# Side-chain edits in a nanobody designed against ParB

A helical methionine, sitting beside a run of glutamates, was the most distinctive residue of the site chosen on the chromosome partitioning protein ParB from Alphaproteobacteria. The binder was a nanobody (VHH), numbered here sequentially along its chain and not by an antibody scheme. All structures and outcomes below were predicted by a model, and none was tested in the laboratory.

Target sequence: MMNEVLVRLDEIYVPVKLRKTLDEAEIEKIAESVMAEEAQRPVQVRQGKGRYVLISGLNQLEAVRALGEDTIQALIVQARRT

Starting nanobody: QVQLQESGGGLVQAGGSLRLSCTTSGLTSGIRILSWFRQAPGEEREFVGAIRWSSGSTDYADSVKGRFTISRDNAKNTFYLQMNSLKTEDTAVYYCAAFVYPGTTRLPFKLYWGQGTQVTVSS

Computed backbone of the complex, before any changes:
Amino acid sequence: MMNEVLVRLDEIYVPVKLRKTLDEAEIEKIAESVMAEEAQRPVQVRQGKGRYVLISGLNQLEAVRALGEDTIQALIVQARRT
Amino acid sequence: QVQLQESGGGLVQAGGSLRLSCTTSGLTSGIRILSWFRQAPGEEREFVGAIRWSSGSTDYADSVKGRFTISRDNAKNTFYLQMNSLKTEDTAVYYCAAFVYPGTTRLPFKLYWGQGTQVTVSS
Repeated sequence: MMNEVLVRLDEIYVPVKLRKTLDEAEIEKIAESVMAEEAQRPVQVRQGKGRYVLISGLNQLEAVRALGEDTIQALIVQARRT
Repeated sequence: QVQLQESGGGLVQAGGSLRLSCTTSGLTSGIRILSWFRQAPGEEREFVGAIRWSSGSTDYADSVKGRFTISRDNAKNTFYLQMNSLKTEDTAVYYCAAFVYPGTTRLPFKLYWGQGTQVTVSS
């Protein structure tokens, strides 16, 4: 079942709590992989009000942004909230 | 913050060799990866190869493996692309690009591009 889509970077909101997951070494490794045209893991987002909200994959997002890309592969997750 | 300038392009016959240089200036201590790309008219930009700053390890696209070699001169802020056994299909504008930290604490990382140098391989 395919639910990966290309999402514009400017449509993704990054919650402040995710910033503690930044890892410069991982960003560098991902950037190498992207430049070498290797397959990439999608980030996970949920639909927010007006924008998507990043659930996971901040290092992937930052690597793609640093390379100057406008879009990123994303899985749009939908979860029932309590 | 980082400037890159390619040189060494030109016209060469098929089977010949050419060495491109990429000279870096500015905040060059932040460079982590130096890459070479190429773009033929009407085509998308294609990865050619890369060298890691820290280890010196290299990686190459399959289309150039065994013919092209990336090296660096640590004393001169210069990286090279040695191109041997050139084919007409290698005709393109060649770009160097550097993946750089723009400062010790600042994010995001950034990819900086050179201006490009034309390589034309005639039959």

In the starting model, that methionine, target Met35, lay against binder Ile33 of CDR1 and the framework residues Phe37 and Phe47. Binder Arg32 and Arg52 faced target Glu28 and Glu32, respectively. CDR3 covered target Glu24, Ile27, Ala31, Ala66 and Leu67, all in helices. Each mutant was made from the best design so far and compared with it.

## The contacts around target Leu67 and Met35

Under L111V, predicted binding to the target was worse. Binder Leu111, in CDR3, had packed on target Leu67 and made a backbone-to-backbone hydrogen bond with Ala66. The valine mutant could not be placed on the target with confidence. Valine is shorter and branches next to the backbone, so it may have fallen short of Leu67 or disturbed the hydrogen bond. Leucine was kept.

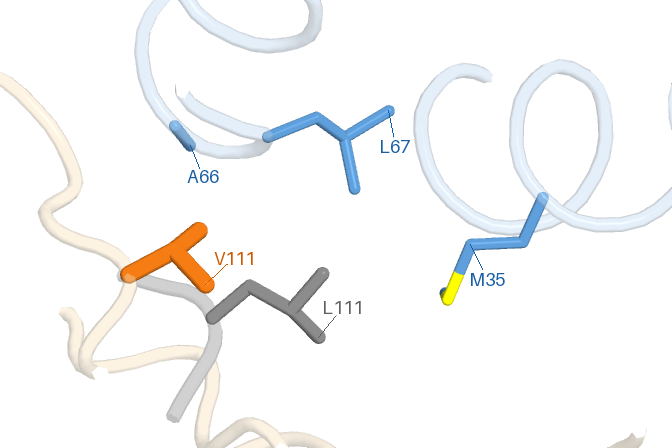
L111V beside target Met35, Ala66 and Leu67, with the old side chain in gray, the new one in orange and target residues in blue. Dashes in these pictures mark polar contacts in a single prediction; the text follows the consensus of the predictions, so the two can differ.

The I33M mutant was predicted to bind more weakly than the best design so far. Binder Ile33 had rested on target Glu28, Glu32 and Met35, along one face of a helix, and with methionine no reliable pose emerged. Both side chains are nonpolar, which suggested that the compact, branched shape of isoleucine suited this surface better than a long, flexible chain. The edit was dropped.

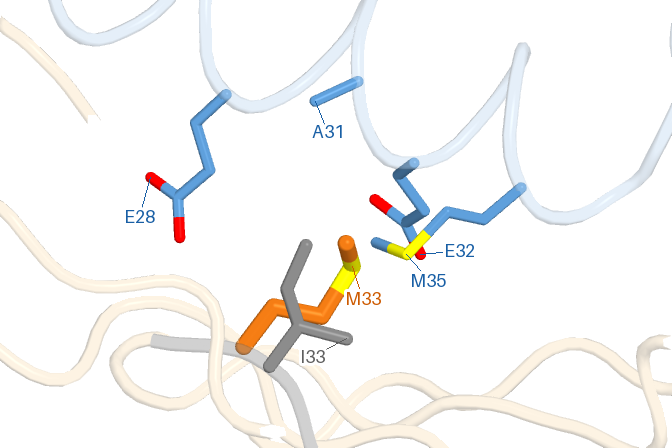
I33M with target Glu28, Ala31, Glu32 and Met35.

## The CDR3 loop at the rim of the site

Introducing K110Y into the binder lowered its predicted affinity. Lys110 of CDR3 had only grazed target Ala66, and the tyrosine mutant had no well-defined position on the target. So marginal a contact did not explain the loss, although a bulky ring between binder Phe109 and Leu111 might have unsettled those interface residues. Lysine stayed.

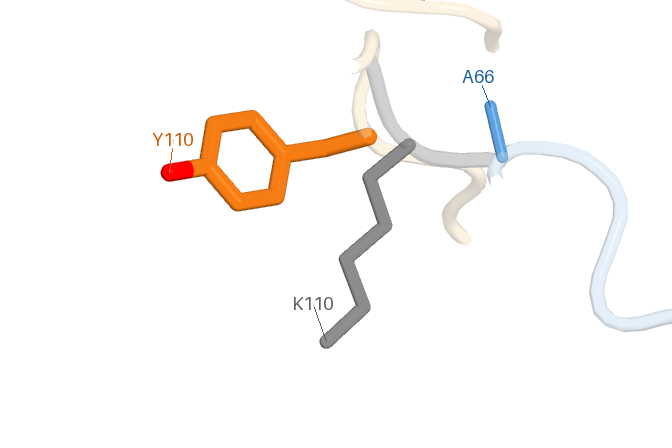
K110Y near target Ala66, with the mutant laid onto the earlier design's pose.

Introduced into this binder, R106S was a predicted improvement for binding. Neither arginine nor serine at this CDR3 position held a steady contact with the target, so the contacts offered no explanation. An indirect effect on the shape of the loop was possible. R106S was carried forward, and in this design binder Tyr101 hydrogen-bonded to target Glu24, while binder Arg32 formed a salt bridge with Glu28.

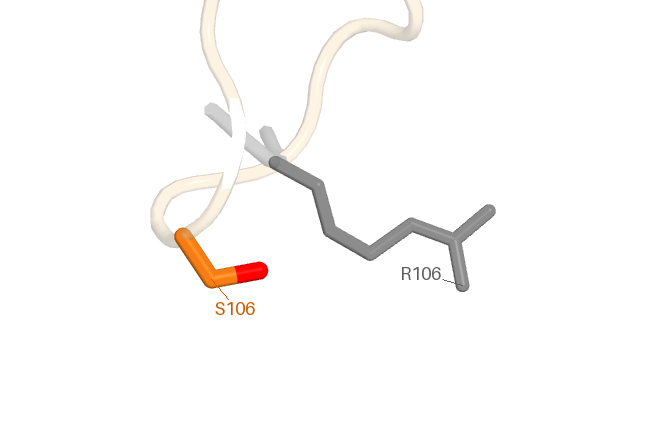
R106S, with the old binder laid onto the new pose and no target residue close enough to be drawn.

Engineered into the best design so far, P108S left predicted binding about the same. Binder Pro108 had brushed target Glu62, whereas serine made no lasting contact. Elsewhere in CDR3, Leu107 came to pack on Leu22 in a target loop, and Tyr101 lost its hydrogen bond to target Glu24. This gain and loss may have offset each other, and the rigid proline ring did not appear essential. The edit was not adopted.

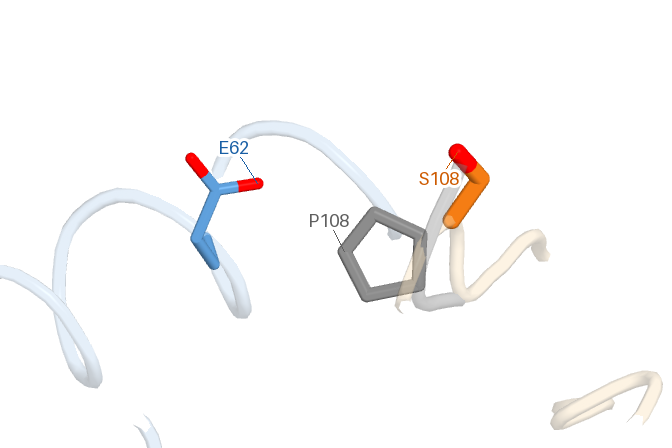
P108S near target Glu62.

## The glutamate-rich helix and the adjoining nonpolar patch

Under R52Y+Y101R, predicted binding was far worse. Arg52 of CDR2 had packed on target Glu32 and formed a salt bridge with it, while Tyr101 of CDR3 had packed on and hydrogen-bonded to Glu24. The mutant yielded no trustworthy pose. Tyrosine cannot supply the charge for a salt bridge, and a new arginine near Glu24 evidently did not rescue the design. The two effects could not be separated, and both edits were discarded.

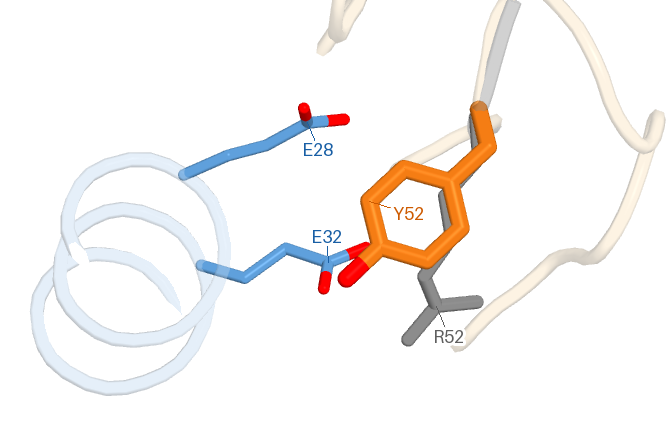
R52Y with target Glu28 and Glu32, the mutant laid onto the earlier design's pose.

Compared with the best design so far, the R32E mutant was predicted to bind much more weakly. Arg32 of CDR1 had lain along target Glu28 and paired with its carboxylate. With glutamate in its place, the binding position became uncertain. Reversing the charge would be expected both to remove the salt bridge and to introduce repulsion from this acidic helix. Arginine was retained.

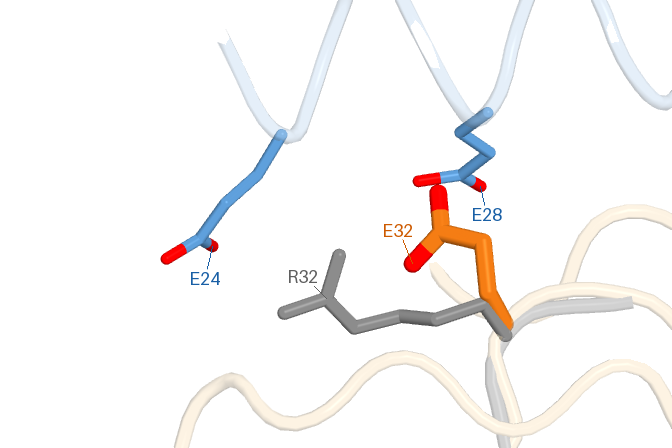
R32E with target Glu24 and Glu28, the mutant laid onto the earlier design's pose.

Introducing F109L sharply lowered the binder's computed affinity. Phe109 of CDR3 had packed on target Glu24 and Ile27, and no dependable complex was obtained with leucine. Because leucine is also hydrophobic, the loss pointed to size and shape. A broad, flat ring could probably cover Ile27 and the aliphatic part of Glu24 in a way that a smaller side chain could not. Phenylalanine remained.

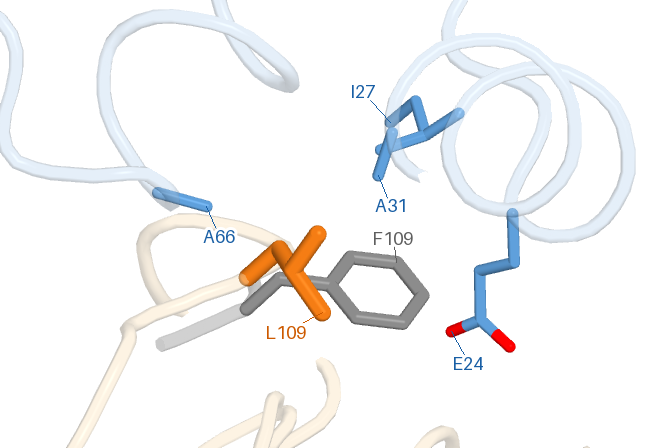
F109L with target Glu24, Ile27, Ala31 and Ala66.

Introduced into this binder, R32N was a large setback for predicted binding. The packing and salt bridge between binder Arg32 and target Glu28 again gave way to an uncertain pose. Asparagine is neutral, so repulsion could not be the whole account of failure at this position. Taken with R32E, the result suggested a need for the positive charge of arginine, its reach, or both. The edit was rejected.

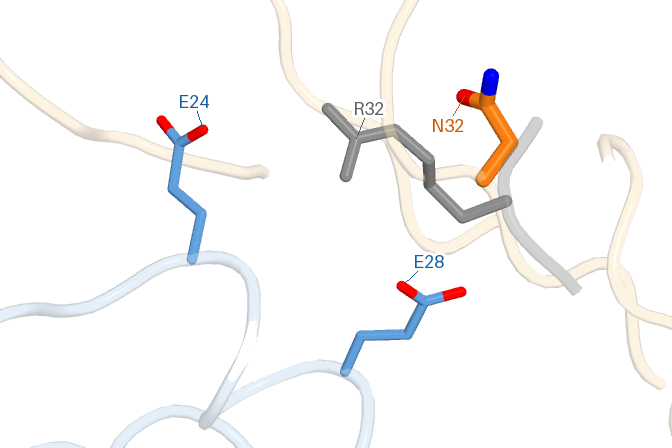
R32N with target Glu24 and Glu28.

Engineered into the best design so far, F99M+F109V greatly loosened predicted binding. In CDR3, Phe99 had packed on target Ala31, Ala66 and Leu67, and Phe109 on Glu24 and Ile27. Without these rings, the model could not dock the binder confidently. Alanines leave room on a helix surface for a large partner, which methionine may have filled less well. However, shrinking binder residue 109 had already been costly on its own, so the share due to F99M was unknown. Neither edit was kept.

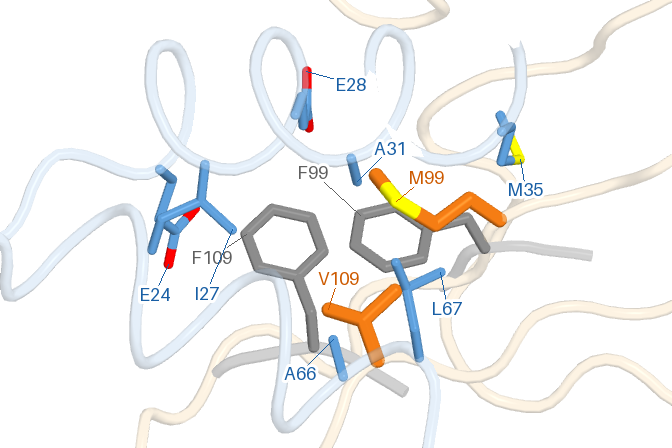
F99M+F109V with target Glu24, Ile27, Glu28, Ala31, Met35, Ala66 and Leu67.

## CDR3 between target Leu22 and Leu67

Under Y101F, modelled binding was worse. Binder Phe101 still packed on target Glu24, as tyrosine had, but lacked the hydroxyl and no longer hydrogen-bonded to it. A carboxylate is a good acceptor for a phenolic hydroxyl, so that bond was the likely source of the difference. P108S had lost the same bond without a net penalty, though it had also gained a contact. Tyrosine was kept.

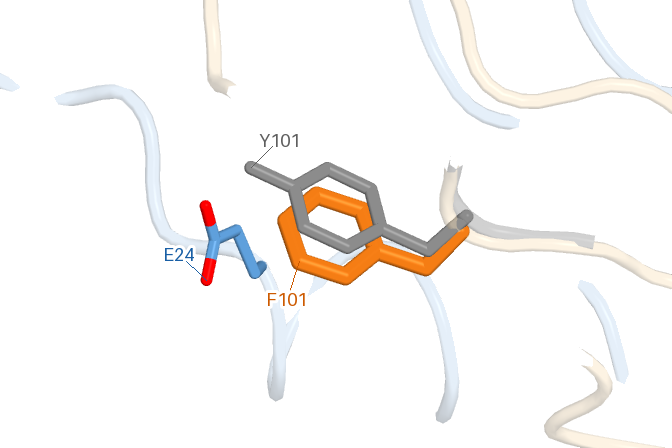
Y101F with target Glu24.

The T104D+P108L mutant was predicted to bind more tightly than the best design so far. At binder position 104, neither threonine nor aspartate contacted the target steadily. At position 108, the faint touch of proline on target Glu62 was replaced by leucine packing on Leu22, and binder Phe99 additionally reached target Ile27. Extending the nonpolar contact to Leu22 was a plausible reason for the gain, consistent with the lack of benefit from serine at 108. Neither edit was tried alone, however, so neither could take the credit. Both were carried forward.

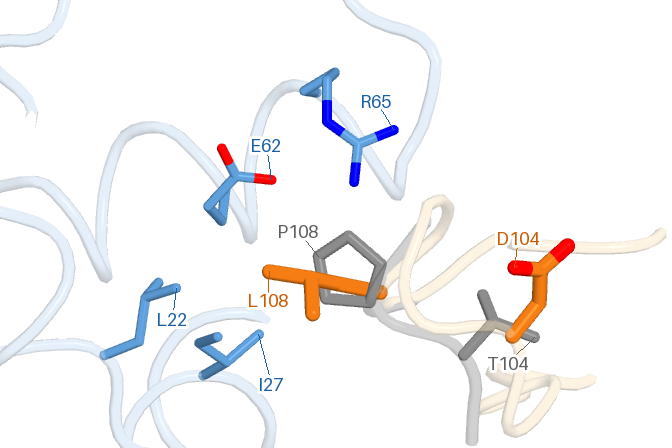
T104D+P108L with target Leu22, Ile27, Glu62 and Arg65.

Introducing F99V into the binder greatly lowered its predicted affinity. Phe99 now spanned target Ile27, Ala31, Ala66 and Leu67, and the valine mutant had no convincing pose. Valine was probably too short to bridge these helical residues and would have left a gap in the nonpolar patch. The edit was set aside.

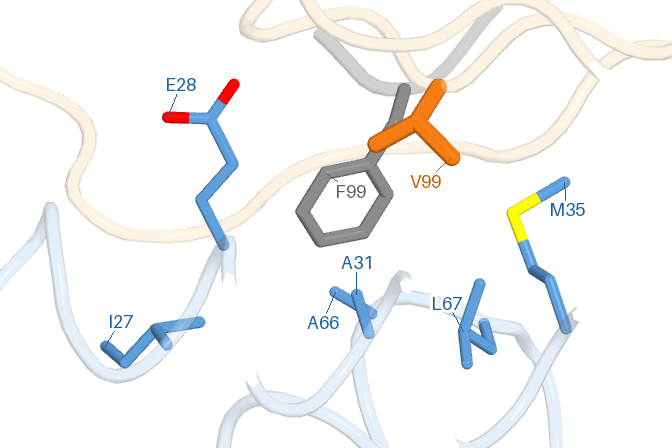
F99V with target Ile27, Glu28, Ala31, Met35, Ala66 and Leu67.

Introduced into this binder, Y101W+F109M was a major setback for computed binding. Binder Tyr101 had provided packing and a hydrogen bond at target Glu24, and Phe109 had by this stage covered Glu24, Ile27 and Glu28. The mutant could not be positioned reliably. One edit enlarged a ring and the other removed one, and either could have spoiled the fit around Glu24. Both were dropped.

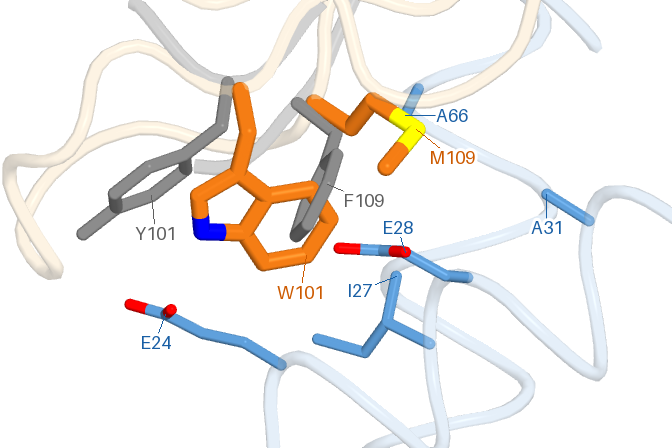
Y101W+F109M with target Glu24, Ile27, Glu28, Ala31 and Ala66, the mutant laid onto the earlier design's pose.

## CDR2 and the aromatic contacts of CDR3

Engineered into the best design so far, R52T+Y101P severely loosened predicted binding. Binder Arg52 had formed the salt bridge with target Glu32, and Tyr101 the hydrogen bond with Glu24, and the mutant lacked a credible pose. Threonine is short and uncharged, while proline has no hydrogen-bond donor and constrains the backbone. As in R52Y+Y101R, both positions changed together, so the cost of losing Arg52 alone remained unknown. The pair was not retained.

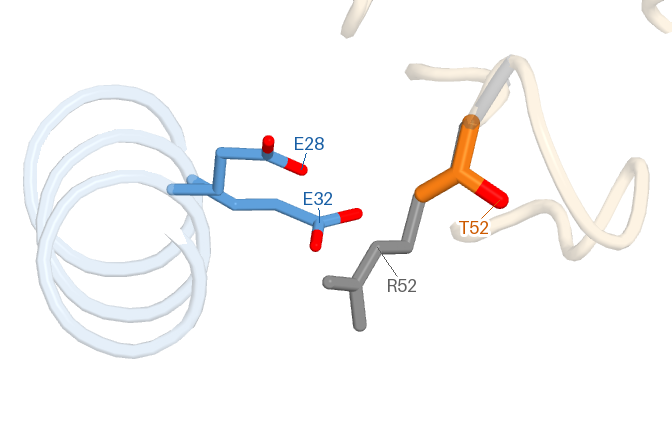
R52T with target Glu28 and Glu32, the mutant laid onto the earlier design's pose.

Under F99Y, predicted binding was far worse. Tyrosine preserved the ring that binder Phe99 had set against target Ile27, Ala31, Ala66 and Leu67, yet the placement of the mutant was doubtful. The added hydroxyl may have been crowded, or buried without a polar partner. Together with F99V, this suggested a closely fitted patch that accepted neither a much smaller side chain nor a longer, more polar one. Phenylalanine stayed.

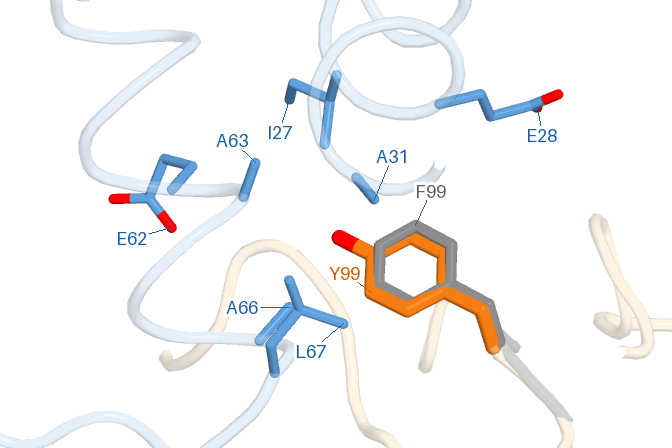
F99Y with target Ile27, Glu28, Ala31, Glu62, Ala63, Ala66 and Leu67, the mutant laid onto the earlier design's pose.

Against the best design so far, the Y101W mutant was predicted to bind much more weakly. Binder Tyr101 had packed on and hydrogen-bonded to target Glu24, whereas tryptophan gave no settled pose. An indole can donate a hydrogen bond, but from a different position and on a bulkier ring, which probably did not fit here. This edit was thus enough to account for the loss with Y101W+F109M, leaving the effect of F109M unresolved. Tyrosine was again retained.

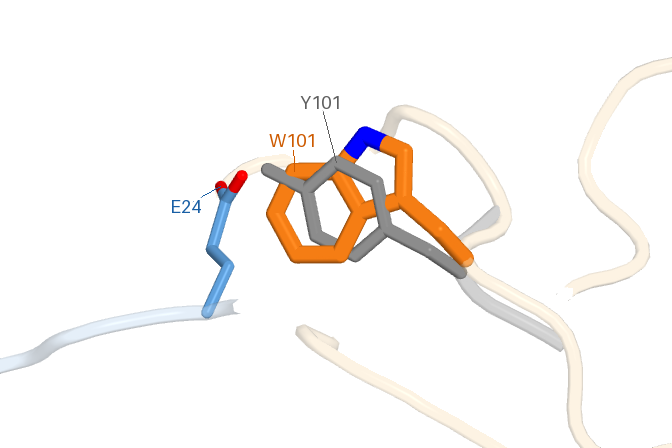
Y101W with target Glu24.

Introducing W53V+S55D into the binder greatly raised its predicted affinity. Neither CDR2 position made a steady target contact before or after editing, so the contacts did not explain the gain. Both lay close in sequence to binder Arg52 and might have altered the loop that presented it to target Glu32. The individual contributions were not separated, and both edits were carried forward.

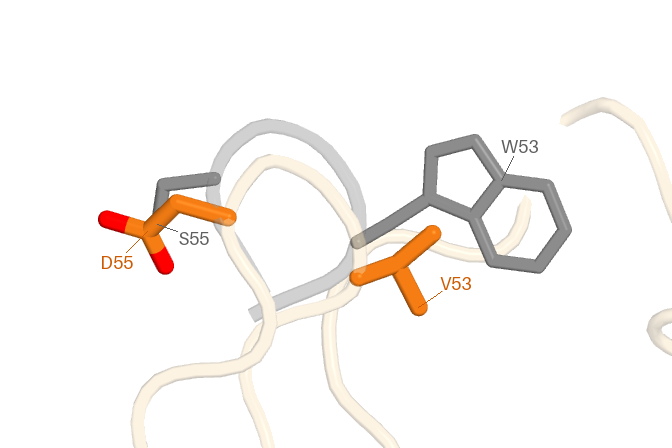
W53V+S55D, with no target residue close enough to be drawn.

## The interface as a whole

The best design overall carried W53V+S55D+T104D+R106S+P108L. It was predicted to bind far better than the starting nanobody, and its interface was modelled with confidence.

Final nanobody: QVQLQESGGGLVQAGGSLRLSCTTSGLTSGIRILSWFRQAPGEEREFVGAIRVSDGSTDYADSVKGRFTISRDNAKNTFYLQMNSLKTEDTAVYYCAAFVYPGDTSLLFKLYWGQGTQVTVSS

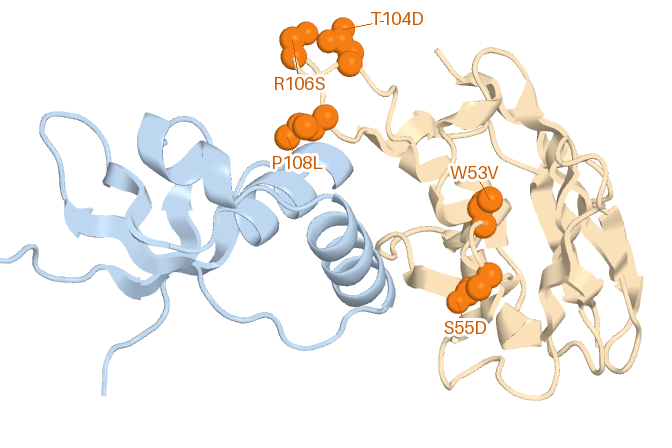
The whole final complex, with the target in pale blue, the binder in pale orange and side chains that differ from the start as orange spheres.

On the target's acidic helix, the predictions favored arginine at binder position 32, which in the final model formed salt bridges with both Glu24 and Glu28. They also favored tyrosine at 101, whose ring and hydroxyl both engaged target Glu24. Binder Arg52 paired with target Glu32, although it was only ever replaced together with Tyr101.

On the nonpolar surface, the predictions favored phenylalanine at binder position 99 against target Ala31, Ala66 and Leu67, and at 109 against Glu24, Ile27 and Glu28. Isoleucine was preferred at 33 beside target Met35, and leucine at 111 beside Leu67. Binder Leu108, introduced together with Asp104, extended the contact to target Leu22 and Glu62. The framework residues Phe37 and Phe47 still packed on target Met35 but were never edited, nor was binder Asp59, which remained near the like-charged target Glu38.

The predictions disfavored an acidic or short neutral side chain at binder position 32, smaller side chains at 99, 109 or 111, a hydroxyl at 99, methionine at 33, phenylalanine or tryptophan at 101, and tyrosine at 110. They favored leaving the central contacts intact and varying the loop positions around them, where all the predicted gains arose, mostly without any direct contact to explain them.